# Mutating a nanobody against profilin

The target is profilin, a small actin-binding protein, here from a bilaterian animal. The site is a helical surface that brings together residues from near both ends of its chain.

Target sequence: MNQIQVLLHTALIDSGHIEKCGLLIRDTSEIKTTSVGYKLEQSDVDTLVNAFNQPTALRKKGLYFNEVYYTCIRADNESIYAKENNRGLILIKTKVYILFGTFNDRMNPAIAIEAIEKLGDYFKAKEQQ

Starting nanobody sequence: QVQLQESGGGLVQAGGSLRLSCTTSGFTSDILGLSWFRQAPGEEREFVGRILEFNGITRYADSVKGRFTISRDNAKNTFYLQMNSLKTEDTAVYYCAAGALEREGLYWGQGTQVTVSS

Predicted complex (target, then binder):
């Protein structure tokens, strides 16, 4: 397990409130790493990387990701929270990365959002340096 | 360039306490977290615990939960493993290891011996 993957697990998965997560490279639409065992299709990577490029469409039409249509609940320049019934998808944009996580109906969305936002803030702070 | 150095190991009686230190240097501010591992003779290296740099969240192996605590100093160049209620099965060489963004694996210290006598 690489050390970014360890970071994702310890900070997000181990909280009990993030089901799957990953870190994507914005410029190249490549996967930096994902949580263990998560197989992410390139079309889904492209969807997440480009989500921030069309904010009006995102707010109206949501996101089709992993064969699920998610409705946008909240979006700004650096974060997106989207939901399908009892499932959720959270995206954080940094200079270099898209950090994302999912949660299911057994997880607390507020705790999931806080955990991933704090990790996103860490990457943003490192990019300022 | 990157260096980790453990200290504070020694001989202690069962039920006692010991604090290990891990001093870090040569990192370009990209430590993701610091982990403690241990290895008893003839056994595989075992995870003990981890602290994340950015938020201070810790995780521990079940065998040490409630007895061991990981912390760091204000300068963020030294990490500690406080070991309480020590048992003879805690006898091992203890290693600190750090993850960084630029490296797939861990940077490892040299290890420090902890011996718990009955």
């Amino acid at each position: 397990m690489n050390q970014i993957q360890v970071l994702l697990h310890t900070a997000l998965i181990d909280s009990g409130h993030i089901e799957k997560c990953g870190l994507l490279i914005r410029d190249t639409s490549e996967i930096k790493t994902t949580s263990v065992g998560y197989k992410l299709e390139q079309s889904d990577v492209d969807t997440l990387v480009n989500a921030f490029n069309q904010p009006t469409a995102l707010r109206k039409k949501g996101l089709y990701f992993n064969e699920v249509y998610y409705t946008c609940i909240r979006a700004d320049n650096e974060s997106i929270y989207a939901k399908e019934n009892n499932r959720g998808l959270i995206l954080i944009k940094t200079k270099v990365y898209i950090l994302f996580g999912t949660f299911n109906d057994r997880m607390n969305p507020a705790i999931a959002i806080e955990a991933i936002e704090k990790l996103g803030d860490y990457f943003k702070a490192k990019e300022q340096q | 360039q990157v260096q980790l150095q453990e200290s504070g190991g020694g001989l202690v009686q069962a039920g006692g306490s010991l604090r290990l230190s891990c001093t870090t240097s040569g990192f370009t501010s990209d430590i993701l977290g610091l982990s403690w591992f241990r290895q008893a003779p003839g056994e595989e290296r075992e995870f003990v615990g981890r602290i994340l740099e950015f938020n201070g969240i810790t995780r521990y192996a079940d065998s040490v939960k409630g007895r061991f605590t990981i912390s760091r100093d204000n300068a963020k160049n030294t990490f500690y493993l406080q070991m309480n209620s020590l048992k003879t099965e805690d006898t091992a060489v203890y290693y600190c290891a750090a993850g960084a963004l630029e490296r797939e694996g861990l940077y490892w210290g040299q290890g420090t011996q902890v011996t718990v006598s009955s």

Numbering runs sequentially along each chain, without an antibody scheme. All structures and binding changes here are computed predictions, not measurements. Each mutant is made from, and compared with, the best design so far, called the incumbent.

## E104N

What does E104N do to binding? Nothing notable: predicted binding holds steady, and the incumbent stays.

In the binder's CDR3 loop, Glu104 makes a backbone-to-backbone hydrogen bond with target Gln3. Asn104 only grazes target Asn2 and Gln3, so neither that bond nor the negative charge seems essential.

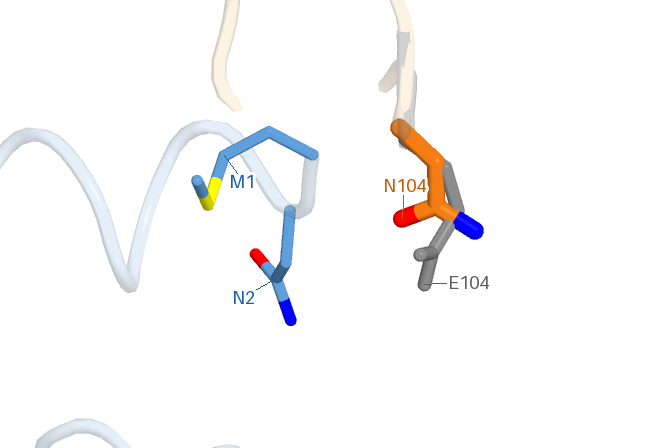
E104N near target Met1 and Asn2, with the old side chain gray, the new one orange and target residues blue. Only one of the repeated predictions is pictured each time, with dashes for its possible hydrogen bonds; the text follows the consensus of the predictions, so the two can differ.

## R103D

With R103D, would the binder hold the target more firmly? Yes, it is predicted to, and this mutant becomes the incumbent.

Arginine and aspartate at this CDR3 position both merely brush target Gln3, so the contacts do not explain why reversing the charge helps.

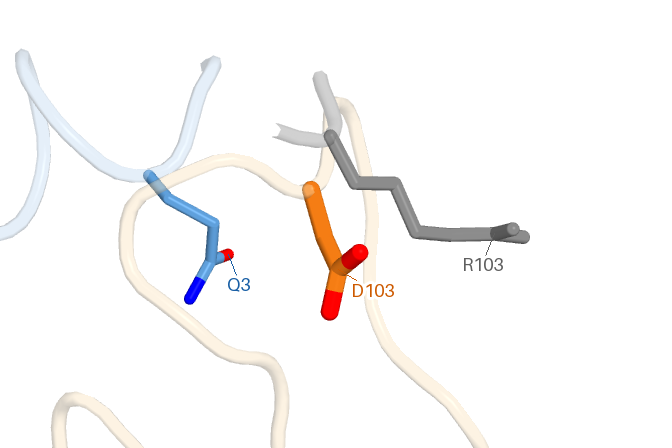
R103D beside target Gln3.

## I57W+L101Y

Does I57W+L101Y improve binding? No, the prediction is a large regression, and both mutations are dropped.

In the incumbent, CDR2's Ile57 skims target Thr10, while CDR3's Leu101 rests against target Ile4. The mutant cannot be placed reliably on profilin. Two bulky aromatic groups may crowd the interface, but neither can be blamed alone.

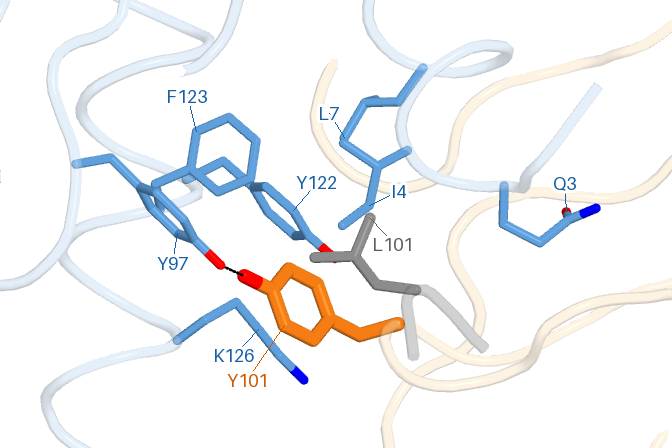
L101Y with target Gln3, Ile4, Leu7, Tyr122, Phe123 and Lys126.

## G33F+L101S

Does G33F+L101S raise, lower or preserve binding? It raises predicted binding greatly, and both mutations join R103D in the incumbent.

Gly33 in CDR1 has no stable contact, whereas Phe33 lies against target Gln3 and Val6, plausibly filling space that glycine leaves empty. Ser101 gives up leucine's contact with target Ile4 and hardly reaches Gln3. Elsewhere, binder Arg50 gains a hydrogen bond to target Thr10, and binder Arg59 trades its salt bridge with target Asp14 for hydrogen bonds to the backbone of Thr10 and Asp14. This mutant alone cannot apportion the credit.

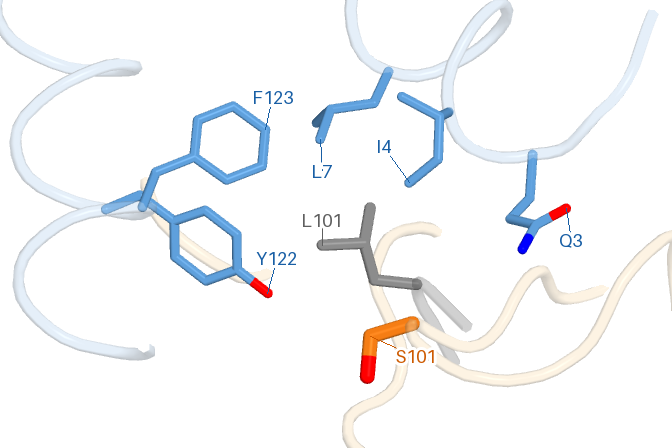
L101S with target Gln3, Ile4, Leu7, Tyr122 and Phe123.

## D30W+R59H

Does D30W+R59H gain or lose affinity? It loses a great deal of predicted affinity, so the incumbent stands.

Asp30 in CDR1 forms a salt bridge with target Lys126. Trp30 touches target Phe123 and Lys126 but offers no charge. In CDR2, the shorter His59 loses arginine's hydrogen bonds and scarcely meets target Asp14. New contacts from binder Leu32, Glu104 and Leu106 do not compensate. The lost polar pairings are a likely cause, though the two mutations are not separated.

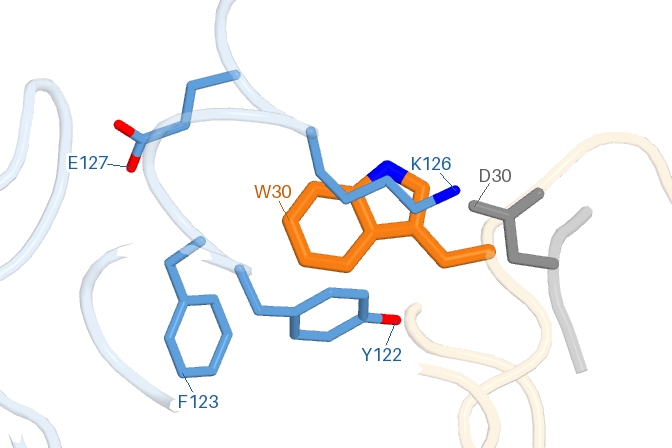
D30W with target Tyr122, Phe123, Lys126 and Glu127.

## L52T

Is binding diminished by L52T? Yes, modelled binding falls sharply, and leucine is kept.

Leu52 in CDR2 nestles against target Leu7, Thr10 and Ala11. With Thr52, no dependable arrangement of the complex emerges. Threonine is shorter, more polar and branched near the backbone, so it probably covers this largely nonpolar patch poorly.

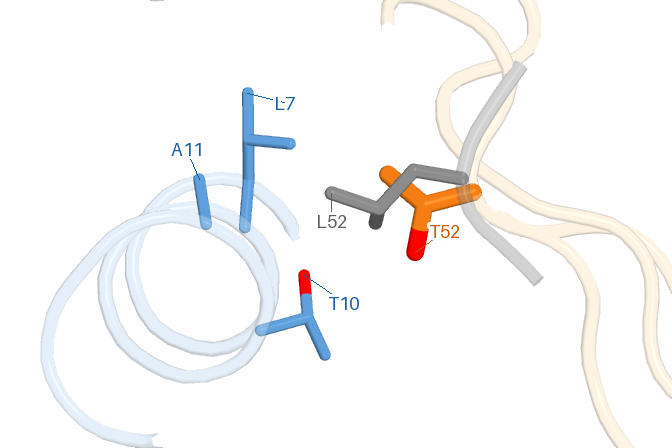
L52T with target Leu7, Thr10 and Ala11.

## D103S

What effect does D103S have on binding? Predicted binding is about the same, so the incumbent keeps Asp103.

In the incumbent, the backbone of Asp103 now hydrogen-bonds to target Gln3, while Ser103 makes only glancing contact. Neither that bond nor a negative charge appears necessary, which suggests that R103D helps by removing arginine.

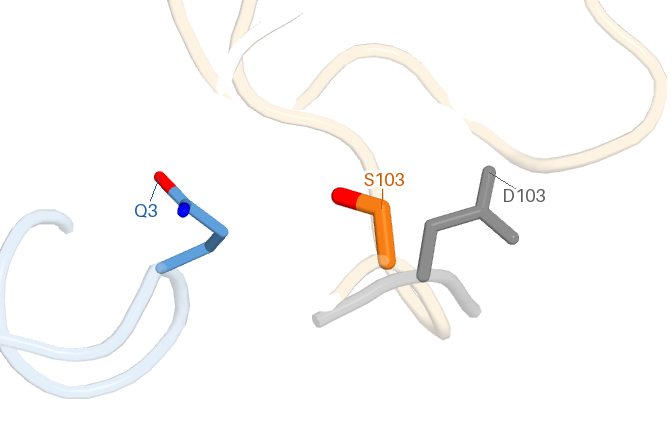
D103S beside target Gln3.

## F33E+F54N

Would F33E+F54N give the binder a firmer hold? No, the expected hold is far weaker, and both phenylalanines stay.

Binder Phe33 covers target Gln3 and Val6. Phe54 in CDR2 sits among target Leu7, Ala11, Lys118, Leu119 and Tyr122, spanning both segments of the site. The mutant has no trustworthy placement. Charged or polar groups are costly to bury where these rings sit, and either mutation or both could be responsible.

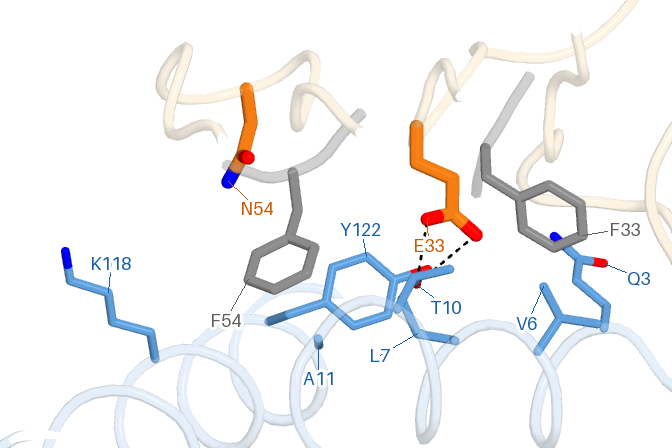
F33E+F54N with target Gln3, Val6, Leu7, Thr10, Ala11, Lys118 and Tyr122.

## L52F+F54N

Is L52F+F54N an improvement in binding? No, it is a severe predicted regression, and the incumbent is unchanged.

Binder Leu52 and Phe54 share the surface around target Leu7 and Ala11. With both replaced, the binder's position becomes uncertain. A ring at 52 evidently does not rescue a design lacking one at 54, though its effect alone is unknown.

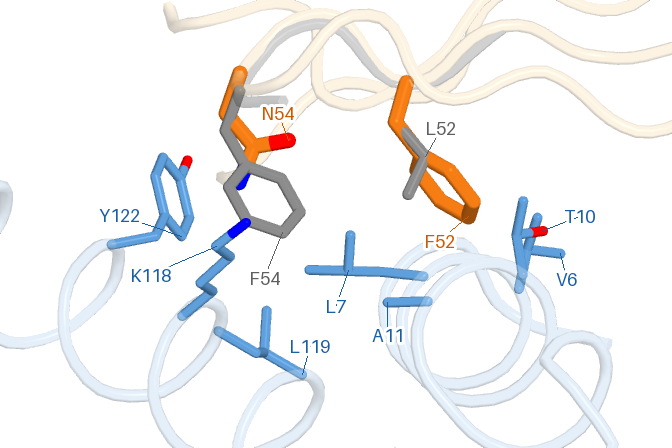
L52F+F54N laid onto the incumbent's pose, with target Val6, Leu7, Thr10, Ala11, Lys118, Leu119 and Tyr122.

## F54M

Is binding raised, lowered or preserved by F54M? Computed binding is lowered substantially, so Phe54 remains.

Met54 keeps contact with target Leu119 and Tyr122 but loses Leu7, Ala11 and Lys118. Binder Leu32 also parts from target Tyr122. Being hydrophobic seems insufficient here: a broad, rigid ring probably spans the site better than a thin, flexible chain.

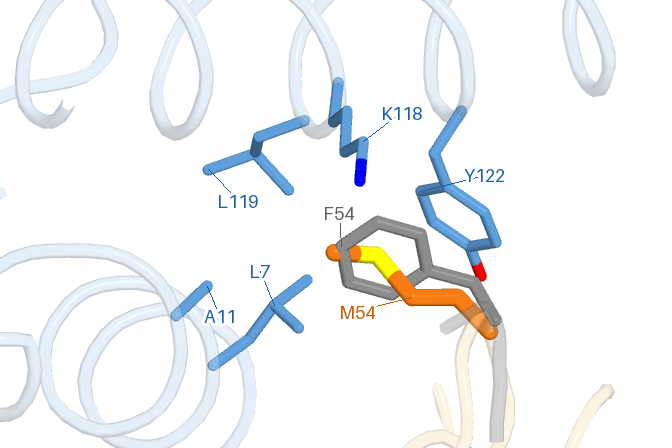
F54M with target Leu7, Ala11, Lys118, Leu119 and Tyr122.

## D103R

Does the D103R mutant gain or lose affinity? It loses predicted affinity, and Asp103 is retained.

Arg103 loses the backbone hydrogen bond to target Gln3, while binder Glu104 gains one. Serine loses the same bond without penalty, so arginine's bulk or positive charge is the likelier problem.

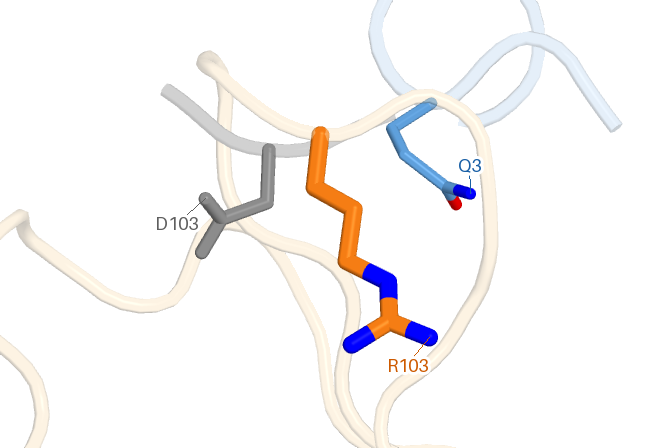
D103R beside target Gln3.

## L52K+R59K

Does L52K+R59K diminish binding? Yes, predicted binding drops steeply, and neither mutation is kept.

The mutant cannot be positioned with confidence. Lys52 would bring a charge to leucine's patch on target Leu7, Thr10 and Ala11. Lys59 stays positive but lacks arginine's forked end, which suits hydrogen bonding to the target backbone at Thr10 and Asp14. Either could contribute.

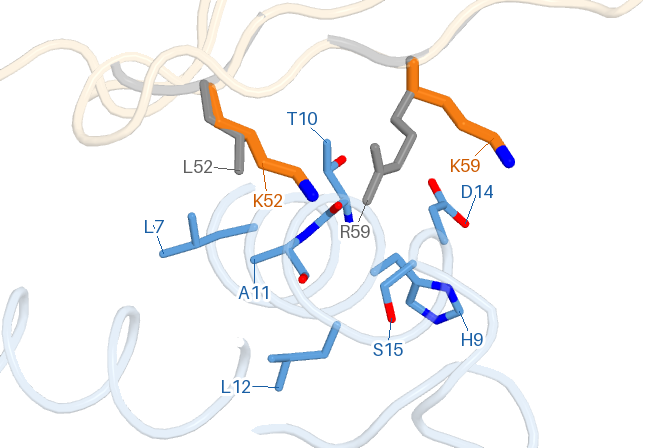
L52K+R59K laid onto the incumbent's pose, with target Leu7, Thr10, Ala11, Asp14 and Ser15.

## S101L

What does S101L do to binding? It strengthens predicted binding, and this mutant becomes the incumbent.

Ser101 only grazes target Gln3. The restored leucine hydrogen-bonds to it through the binder's backbone and leans on target Lys126, whose long side chain offers nonpolar surface. Binder Asp30 gains a hydrogen bond to target Tyr122, and binder Leu32 replaces Leu52 against target Leu7. This design differs from the R103D mutant only by G33F, so the gain from G33F+L101S can now be credited to phenylalanine.

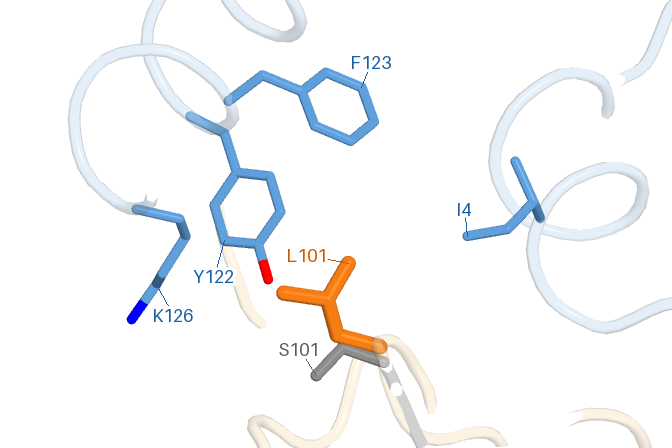
S101L with target Ile4, Tyr122, Phe123 and Lys126.

## L101V

Would the binder hold on more firmly with L101V? No, it is predicted to hold far less firmly, and Leu101 stays.

Val101 loses target Gln3 and Lys126 and finds no lasting partner. Binder Asp30 and Arg50 lose their hydrogen bonds to target Tyr122 and Thr10. Target Leu7 passes from binder Leu32 back to Leu52, and binder Arg59 regains its salt bridge. Valine's shorter reach and early branching may shift how the whole binder sits.

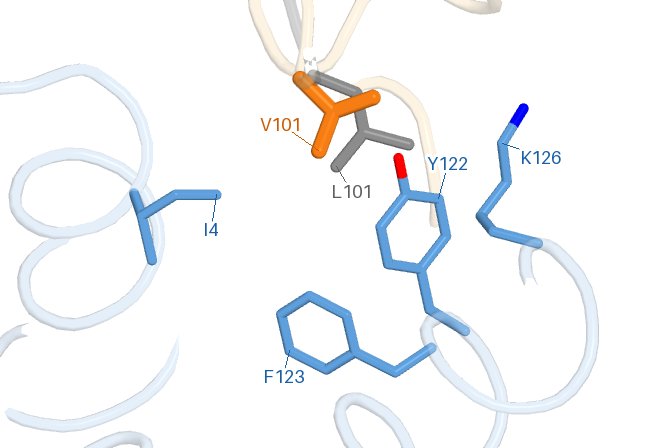
L101V with target Ile4, Tyr122, Phe123 and Lys126.

## R50S

Does R50S represent an improvement in binding? No, it is a large computed regression, and Arg50 is kept.

Arg50 in CDR2 lies along target Val6 and Thr10 and hydrogen-bonds to the latter. Ser50 makes only faint contact with Thr10 and is probably too short to do either job.

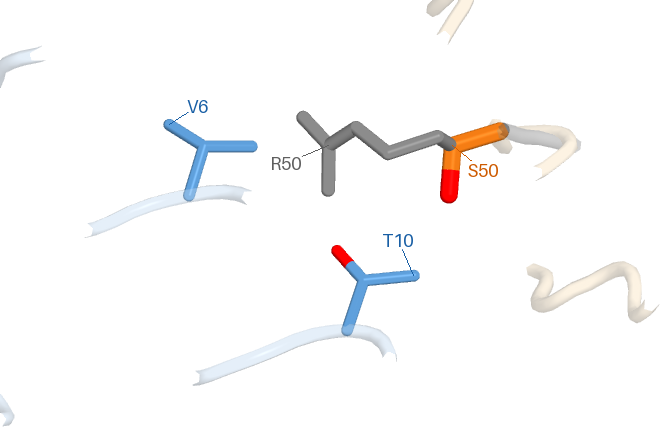
R50S with target Val6 and Thr10.

## What this target wants

The best design overall is the starting nanobody with G33F+R103D. Its interface is modelled with confidence, and its predicted binding is far better than at the start.

Final sequence: QVQLQESGGGLVQAGGSLRLSCTTSGFTSDILFLSWFRQAPGEEREFVGRILEFNGITRYADSVKGRFTISRDNAKNTFYLQMNSLKTEDTAVYYCAAGALEDEGLYWGQGTQVTVSS

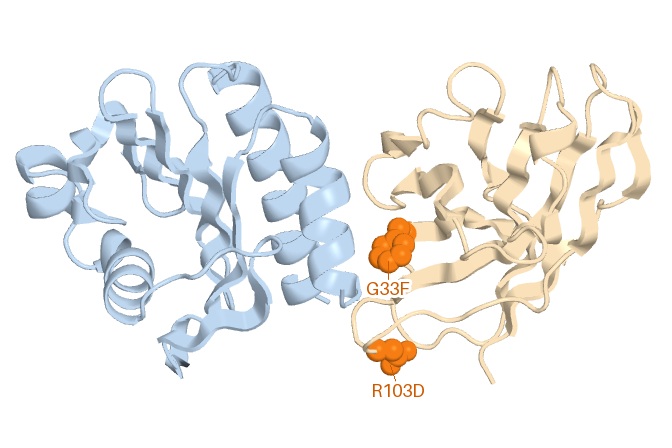
The final complex, with profilin pale blue, the binder pale orange and the side chains changed by G33F+R103D as orange spheres.

The predictions favor a closely fitted nonpolar core on the binder: an aromatic ring at 33 over target Gln3 and Val6, another at 54 spanning the site, and leucines at 52 and 101. Binder Leu32 adds contact with target Leu7 and Tyr122, though it is never varied.

Around that core they favor polar groups that reach their partners, most clearly binder Arg50 at target Thr10. Binder Asp30 at target Lys126 and binder Arg59 at target Thr10 and Asp14 also look worth keeping, though that evidence comes from paired mutations. The CDR3 backbone hydrogen-bonds to target Gln3, and aspartate and serine serve about equally at binder position 103.

The predictions argue against arginine at 103, threonine at 52, methionine at 54, valine at 101 and serine at 50. Shape appears to matter as well as polarity, since even swapping one hydrophobic side chain for another can cost much of the predicted binding.